Researcher: The target is 3-oxo-tetronate 4-phosphate decarboxylase from Eubacteriales: MQIDKDAVREILLVAKRLDEKQLLNAVEGNISIKRGGLIYVTPSAKNKAFLTEEMIAVTDLEGNQIGGTLKATSELRLHVLTYQMREDIGGIVHAHPSYLTAHAVCGRPVETRAYPEMMFKYGRIEVAGYGRPGTDDICRDLGPILKHSNVALLENHGAIAVGPDAIEAMNNMEAAEAIAKVLTISKLVGTQKDLPEEECRHLLSQHEEQQVTFR

The starting minibinder is: GYWITDEGKEFLKSEGFNAIQTKEQPQFIYLIPIDDPDLTIVFYAEALLKSEAFPELRPYLVEQ

The two are predicted to dock like this:
């Protein structure tokens, strides 16, 4: 029997942390864990900071709900389909943090030639084309992007981050948002000072040498 | 509805969980880890019977 009690605790921890960092809106955003042939996921229409253990939905890998006192997130299909794109994904965070969402609303990837941490760690955070939230169309462009990235923007919607568990998915969301914030604010401070082209090539090639998949 | 038998509760205990089902909310089976009694995971009794995720629980879920 493959019921994992720690998965429920991990979702609650991640939900509280994302709320404390102001990466979640009141009832928006959702978190899931794939573990032991099950998906554990946050319920719909609840403030994620105040969830209790029995509220966490449990589904099979196809999204049929078998547990939890509340209905799973209305965006459950996003999680189910994303887990099918890469076997190594064990955790997913979907949220609407302000700076990443601003890029998504503009249809603009997060990219730079002026910030080594961004270039090395993420290269470029791509935009998946618009799909109506709650439909499978939200995932149309996501598969190709996730072959090369653990964070993506969802055009006119928000962002999705993946990890081997929900904690690493949360870390990717927090880091990507912090970077997007720096890049956005720097344009208000002044003109970004680009690194020399050879240094940019070096940083981007180091990023390309990194494995996306989790072990 | 469907109810977990005493044998089912013993099986789940051997897997590390105390199982609770009450007359007030018979659609739910509450699983409480023995080593972490402040934690609760909830399943729908009928969904457990019908799900391919836990075929080993089918003998322990009976209609009443």
């Amino acid at each position: 029997m493959q019921i994992d009690k720690d998965a429920v605790r991990e979702i609650l921890l991640v939900a509280k942390r994302l709320d404390e960092k102001q990466l979640l809106n009141a009832v928006e955003g959702n978190i899931s864990i794939k573990r032991g042939g099950l998906i554990y996921v946050t319920p719909s229409a609840k403030n994620k900071a105040f969830l209790t253990e029995e509220m966490i939905a449990v589904t099979d890998l196809e999204g049929n709900q078998i547990g939890g006192t509340l209905k799973a997130t209305s965006e459950l299909r996003l999680h189910v389909l994303t887990y099918q794109m890469r076997e190594d994904i064990g955790g997913i965070v979907h949220a609407h943090p302000s700076y990443l969402t601003a890029h998504a609303v503009c249809g603009r990837p997060v990219e730079t030639r002026a910030y080594p941490e961004m270039m090395f760690k993420y290269g470029r955070i791509e935009v998946a084309g618009y799909g109506r939230p709650g439909t499978d169309d939200i995932c149309r462009d996501l598969g190709p992007i996730l072959k090369h990235s653990n964070v993506a923007l969802l055009e006119n919607h928000g962002a999705i981050a993946v990890g081997p568990d929900a904690i690493e998915a949360m870390n990717n969301m927090e880091a990507a948002e912090a970077i997007a914030k720096v890049l956005t604010i720097s344009k208000l401070v002044g003109t970004q000072k680009d690194l020399p082209e050879e240094e940019c090539r070096h940083l981007l090639s180091q990023h390309e040498e990194q494995q996306v998949t989790f072990r | 509805g469907y109810w977990i038998t005493d044998e089912g509760k013993e099986f789940l205990k051997s897997e590390g969980f105390n199982a609770i089902q009450t007359k007030e909310q018979p659609q739910f089976i509450y699983l409480i880890p023995i080593d972490d009694p402040d934690l609760t995971i909830v399943f729908y009794a009928e969904a457990l019977l019908k799900s391919e995720a836990f075929p080993e629980l089918r003998p322990y879920l009976v209609e009443q």

Modeller: All structures and binding changes here are computed, with no measurement to confirm them.

Researcher: What does Leu39Glu + Val42Thr do to the binder?

Modeller: Loop residue Leu39 rests against target Lys5, Val8, Arg9 and Glu53. Strand residue Val42 contacts target Glu54 and Thr69 and pairs its backbone with Gly68. Predicted binding is reduced. No reliable pose emerges, so lost nonpolar packing is only a possible cause.

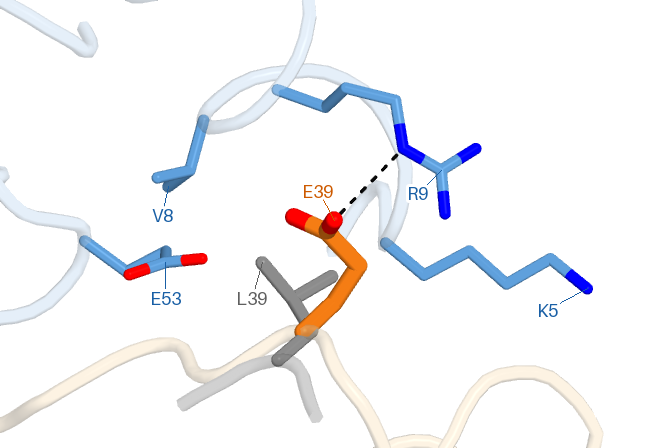
Leu39Glu near target Lys5, Val8, Arg9 and Glu53, with the old side chain gray, the new orange and target residues blue. Throughout, dashed lines are the polar contacts of just the one model drawn; only those that persist from model to model count as bonds in the text.

Researcher: And Phe43Asp + Glu56Trp?

Modeller: Strand residue Phe43 lies against target Ile3, Val58 and Ile66; loop residue Glu56 hydrogen-bonds to the target's Met1 backbone. The mutant is computed to be strongly unfavorable. Its placement is uncertain, but burying a carboxylate in that hydrophobic patch would probably be costly.

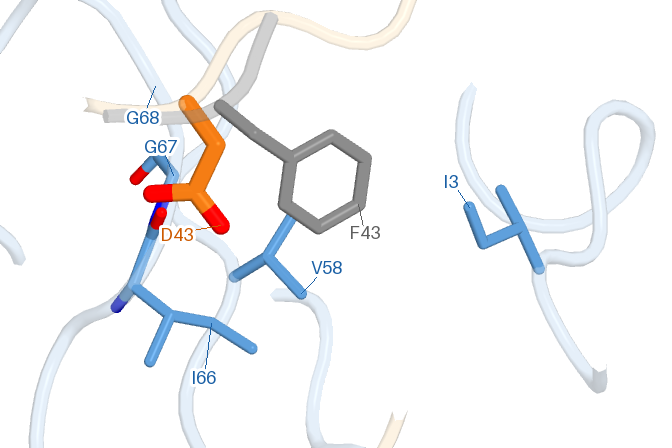
Phe43Asp, laid onto the earlier pose, beside target Ile3, Val58 and Ile66.

Researcher: What about Tyr44Gln?

Modeller: Tyr44, on the same strand, touches target Ile66, pairs with its backbone and hydrogen-bonds to the Gly68 backbone. The mutation is predicted to improve binding greatly, giving a new working design. Glutamine keeps those interactions and adds target Gly67. A slimmer, flexible side chain may fit this glycine-rich loop better than a ring.

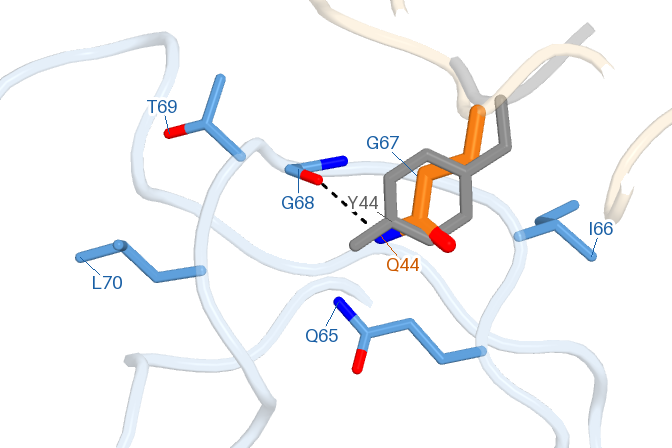
Tyr44Gln along target residues Gln65 to Leu70.

Researcher: How does Gln44Trp + Ser51Trp compare with that?

Modeller: Gln44 follows target Ile66 to Gly68, while loop residue Ser51 only grazes Ile66. Predicted binding is reduced. Trp44 adds target Gln65 and Trp51 meets target Leu38 and Ile66, but binder Leu39 loses target Glu53 and binder Ile41 loses target Val8. The bulky rings may shift the binder.

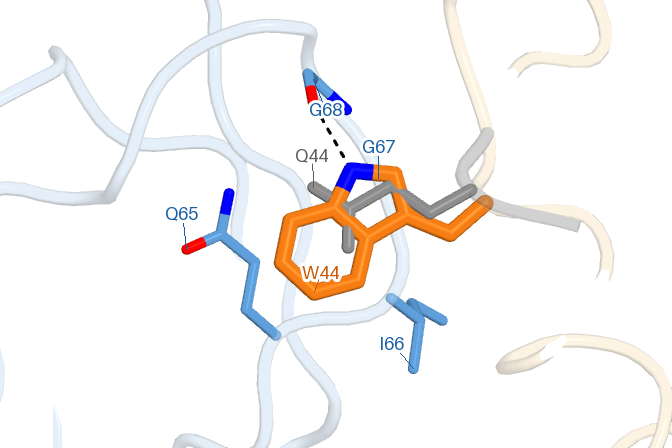
Gln44Trp beside target residues Gln65 to Gly68.

Researcher: Ile41Met + Gln44Met?

Modeller: Strand residue Ile41 touches target Lys5 and Val8; Gln44 lines the target's Ile66 loop. Predicted binding is essentially unchanged, so the working design stays. Met41 additionally reaches target Ile3, Asp4 and Tyr40, whereas Met44 gains target Gln65 but loses Gly67 and the Gly68 hydrogen bond. Gains and losses may cancel.

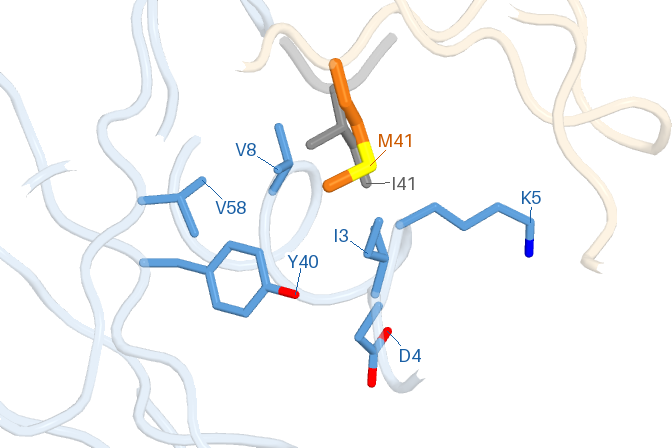
Ile41Met among target Ile3, Asp4, Lys5, Val8 and Tyr40.

Researcher: What happens with Asp36Leu?

Modeller: Asp36, in a loop, forms a salt bridge with target Arg9. Replacing it is predicted to impair binding. Leucine leans on target Lys5 instead, and binder Ile41 loses target Lys5 and Val8. The charge pair probably helps seat this part of the binder.

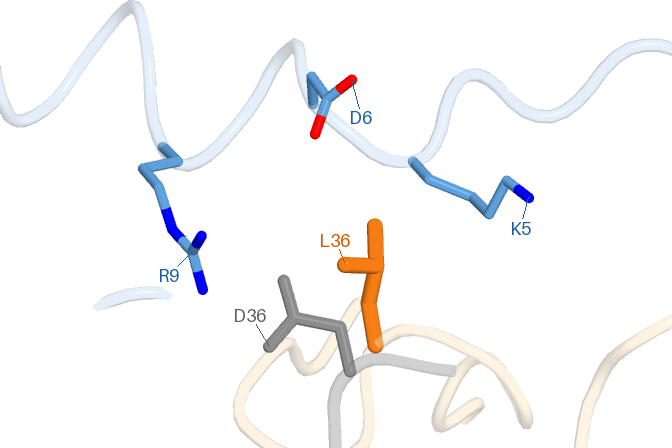
Asp36Leu near target Lys5, Asp6 and Arg9.

Researcher: And Phe43His + Ser51Glu?

Modeller: Phe43 covers target Ile3, Val58 and Ile66, and Ser51 skims Ile66. Predicted binding is sharply reduced. There is no trustworthy pose, but the smaller, polar histidine may serve that patch poorly, and the added negative charge could contribute.

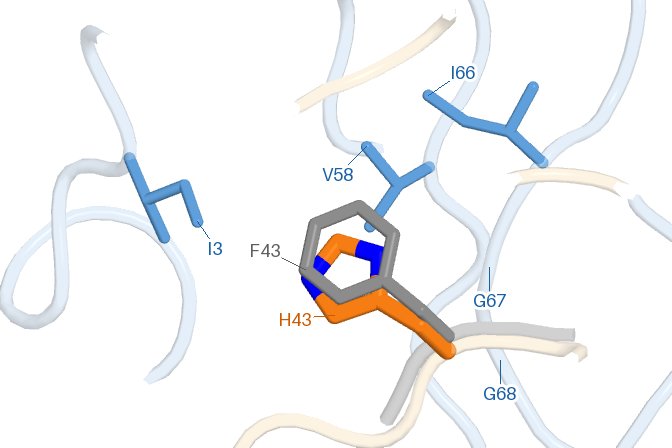
Phe43His, laid onto the earlier pose, facing target Ile3, Val58 and Ile66.

Researcher: What of Tyr30Arg + Thr40Val?

Modeller: Both make only marginal contact: strand residue Tyr30 with target Glu54 and Thr69, loop residue Thr40 with target Val8 and Glu53. The pair is computed to be favorable and joins the working design. Arg30 forms a salt bridge with target Glu54, and Val40 settles against Glu53. Complementing this acidic helix plausibly helps, though neither mutation is assessed alone.

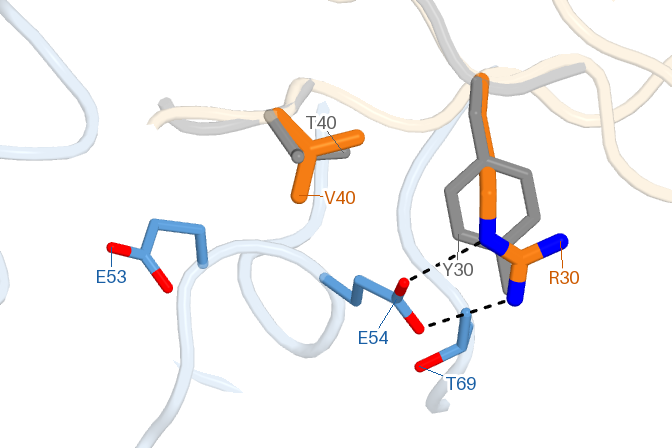
Tyr30Arg + Thr40Val beside target Glu53, Glu54 and Thr69.

Researcher: Leu39Glu + Val42Asp?

Modeller: Leu39 now touches target Lys5, while Val42 contacts target Glu54, Gly68 and Thr69. This mutant is predicted to impair binding severely. Its pose is unresolved, but aspartate could be repelled by target Glu54, and it suits a strand less well than valine does.

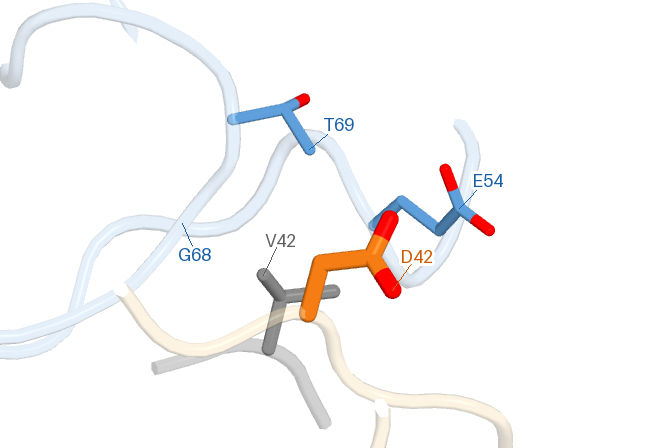
Val42Asp, laid onto the earlier pose, near target Glu54, Gly68 and Thr69.

Researcher: How about Phe11Arg + Ser51Glu?

Modeller: Phe11, in the first helix, rests on target Met1; Ser51 is at the fringe of target Ile66. The combination is computed to be unfavorable. Arg11 has no lasting target contact, and Glu51 touches target Asn64 and Ile66 but approaches Asp60. Lost hydrophobic contact, charge repulsion or both could be responsible.

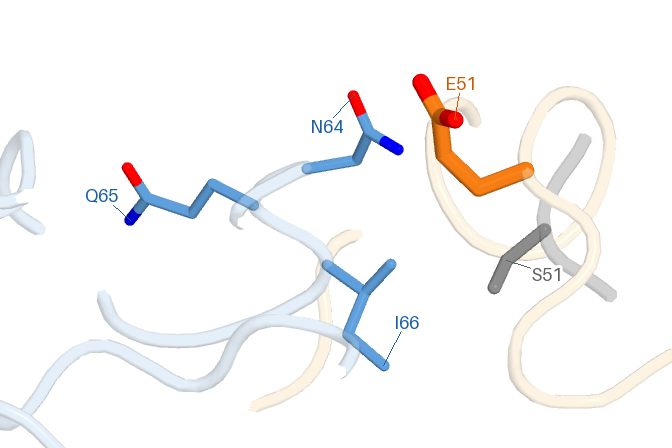
Ser51Glu beside target Asn64, Gln65 and Ile66.

Researcher: And Ile41Gln + Ala53Phe?

Modeller: Ile41 contacts target Lys5, and loop residue Ala53 brushes target Leu38 and Ile66. Predicted binding is reduced. Gln41 hydrogen-bonds to the target's Asp4 backbone and touches Val8, and Phe53 meets target Gly37 and Leu38. However, binder Phe43 loses target Val58, so the new contacts may come at the expense of central packing.

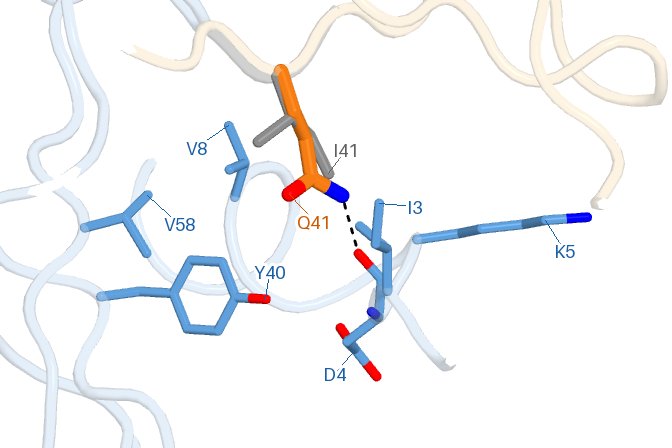
Ile41Gln among target Ile3, Asp4, Lys5, Val8 and Val58.

Researcher: What does Asp35Glu + Gln44Ala do?

Modeller: Loop residue Asp35 forms a salt bridge with target Lys5, and Gln44 runs along target Ile66 to Gly68. The pair is predicted to impair binding. Glu35 hardly engages the lysine, and Ala44 retains only backbone pairing with target Ile66. Either loss could matter; keeping a charge does not guarantee keeping its salt bridge.

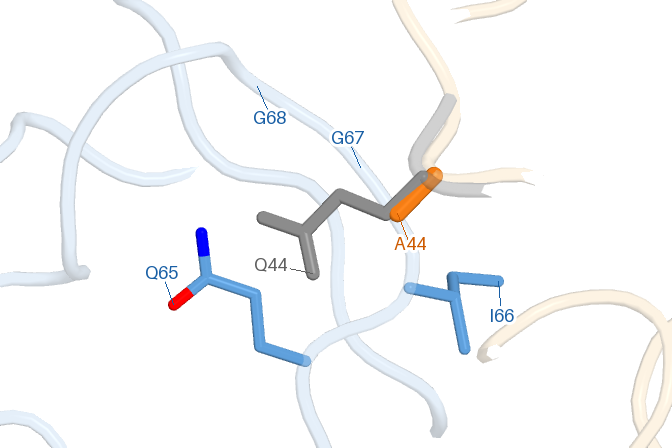
Gln44Ala beside target residues Gln65 to Gly68.

Researcher: Gln44Arg + Ser51Thr?

Modeller: Gln44 holds that same target loop, with Ser51 scarcely reaching its Ile66. Predicted binding is about the same, and neither mutation is kept. Arg44 preserves glutamine's interactions and adds a hydrogen bond to the target's Leu70 backbone, while Thr51 contacts target Ile66. A long, flexible side chain seems acceptable at 44, but the extra contacts bring no evident benefit.

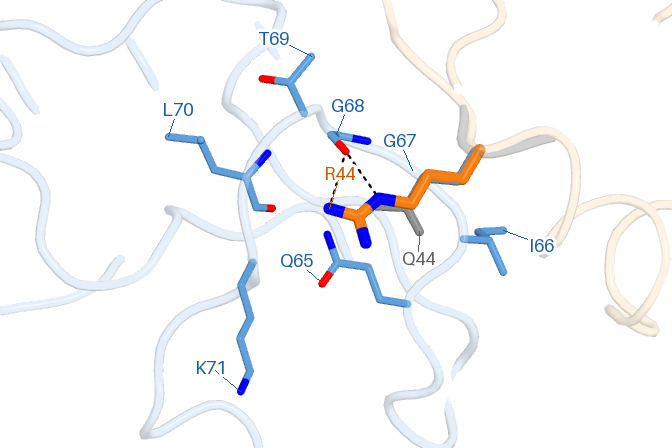
Gln44Arg along target residues Gln65 to Lys71.

Researcher: What about Leu31Phe + Phe54Leu?

Modeller: Strand residue Leu31 just grazes target Ile3, while loop residue Phe54 spans target Met1, Ile3, Leu38 and Ile66. Predicted binding is improved, and both enter the working design. Phe31 now presses on target Ile3, and Leu54 keeps only Ile3. Binder Ala53 and Glu56 gain packing against target Asp60 and Met1, respectively. Relocating the ring may let the surfaces settle together, though the mutations' effects cannot be separated.

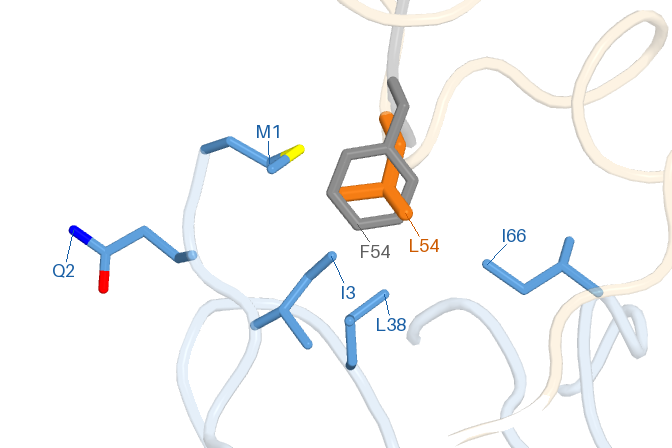
Phe54Leu near target Met1, Ile3, Leu38 and Ile66.

Researcher: And Ile41Asp + Ala47Ser?

Modeller: Ile41 sits against target Lys5 and Val8, and Ala47, in the second helix, against target Ile66. The mutant is computed to be unfavorable. Ser47 keeps its contact, but Asp41 makes only glancing ones, suggesting that a short, charged side chain cannot replace isoleucine's packing. Serine's polarity may also cost something.

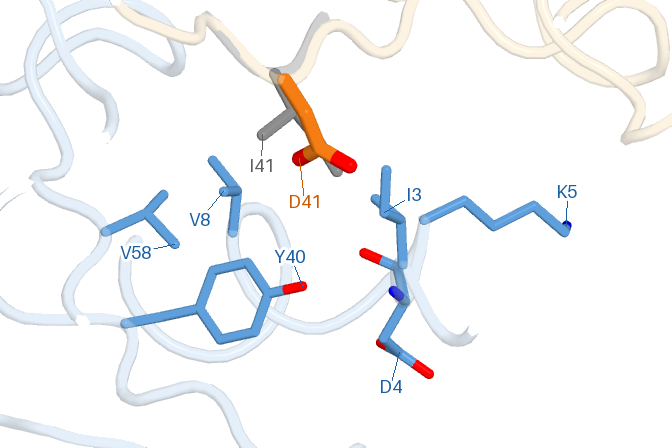
Ile41Asp among target Ile3, Asp4, Lys5, Val8 and Tyr40.

Researcher: Ser51Lys + Ala53Lys?

Modeller: Ser51 lightly touches target Asp60 and Ile66, and Ala53 rests on Asp60. Predicted binding is greatly reduced. Yet Lys51 contacts target Asn64 and Ile66, and Lys53 keeps target Asp60 while forming a salt bridge with Glu62. These contacts do not explain the result.

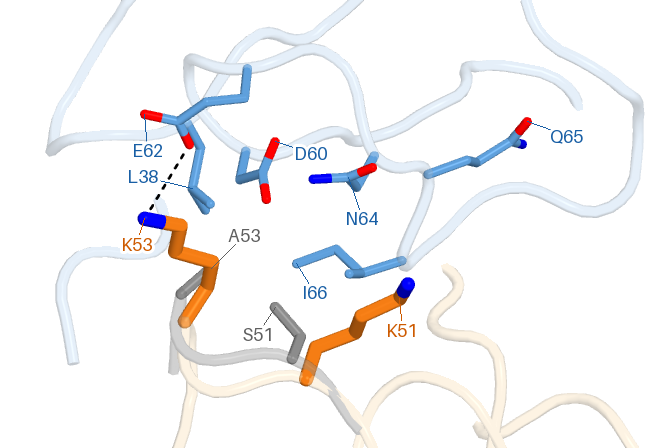
Ser51Lys + Ala53Lys near target Asp60, Glu62, Asn64 and Ile66.

Researcher: Which design ranks highest overall?

Modeller: The one carrying Tyr30Arg + Leu31Phe + Thr40Val + Tyr44Gln + Phe54Leu, with predicted binding much improved over the start: GYWITDEGKEFLKSEGFNAIQTKEQPQFIRFIPIDDPDLVIVFQAEALLKSEALPELRPYLVEQ

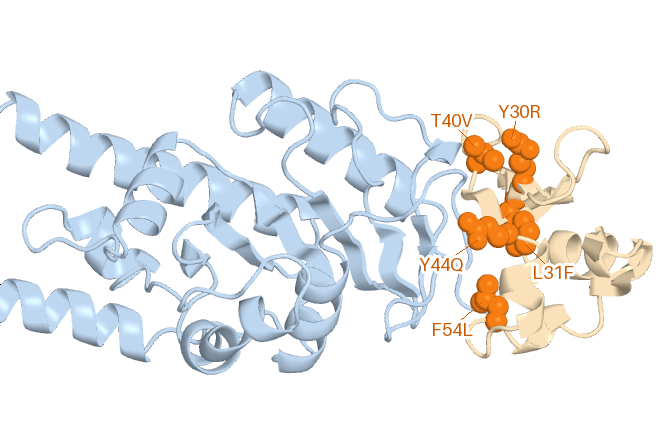
The final complex, target pale blue and binder pale orange, with side chains that differ from the start as orange spheres.

Researcher: What does this target want from a binder?

Modeller: The predictions favor a binder strand, residues 41 to 44, whose backbone pairs with target Ile66 and Gly68. They favor nonpolar side chains at 41 and 42 and neighboring 39, with phenylalanine at 43 over target Ile3, Val58 and Ile66. At 44, glutamine is clearly preferred to tyrosine, and methionine and arginine appear tolerated.

Around that strand, they favor binder Asp35 and Asp36 facing target Lys5 and Arg9, binder Arg30 and Val40 facing target Glu54 and Glu53, and hydrophobic cover for target Met1 and Ile3 from binder Phe11, Phe31 and Leu54.

They argue against polar replacements at binder positions 11, 39 and 41 to 43, rings or alanine at 44, and bulky or charged residues at 51 and 53. Most of this rests on paired mutations; only Tyr44Gln and Asp36Leu isolate a single position.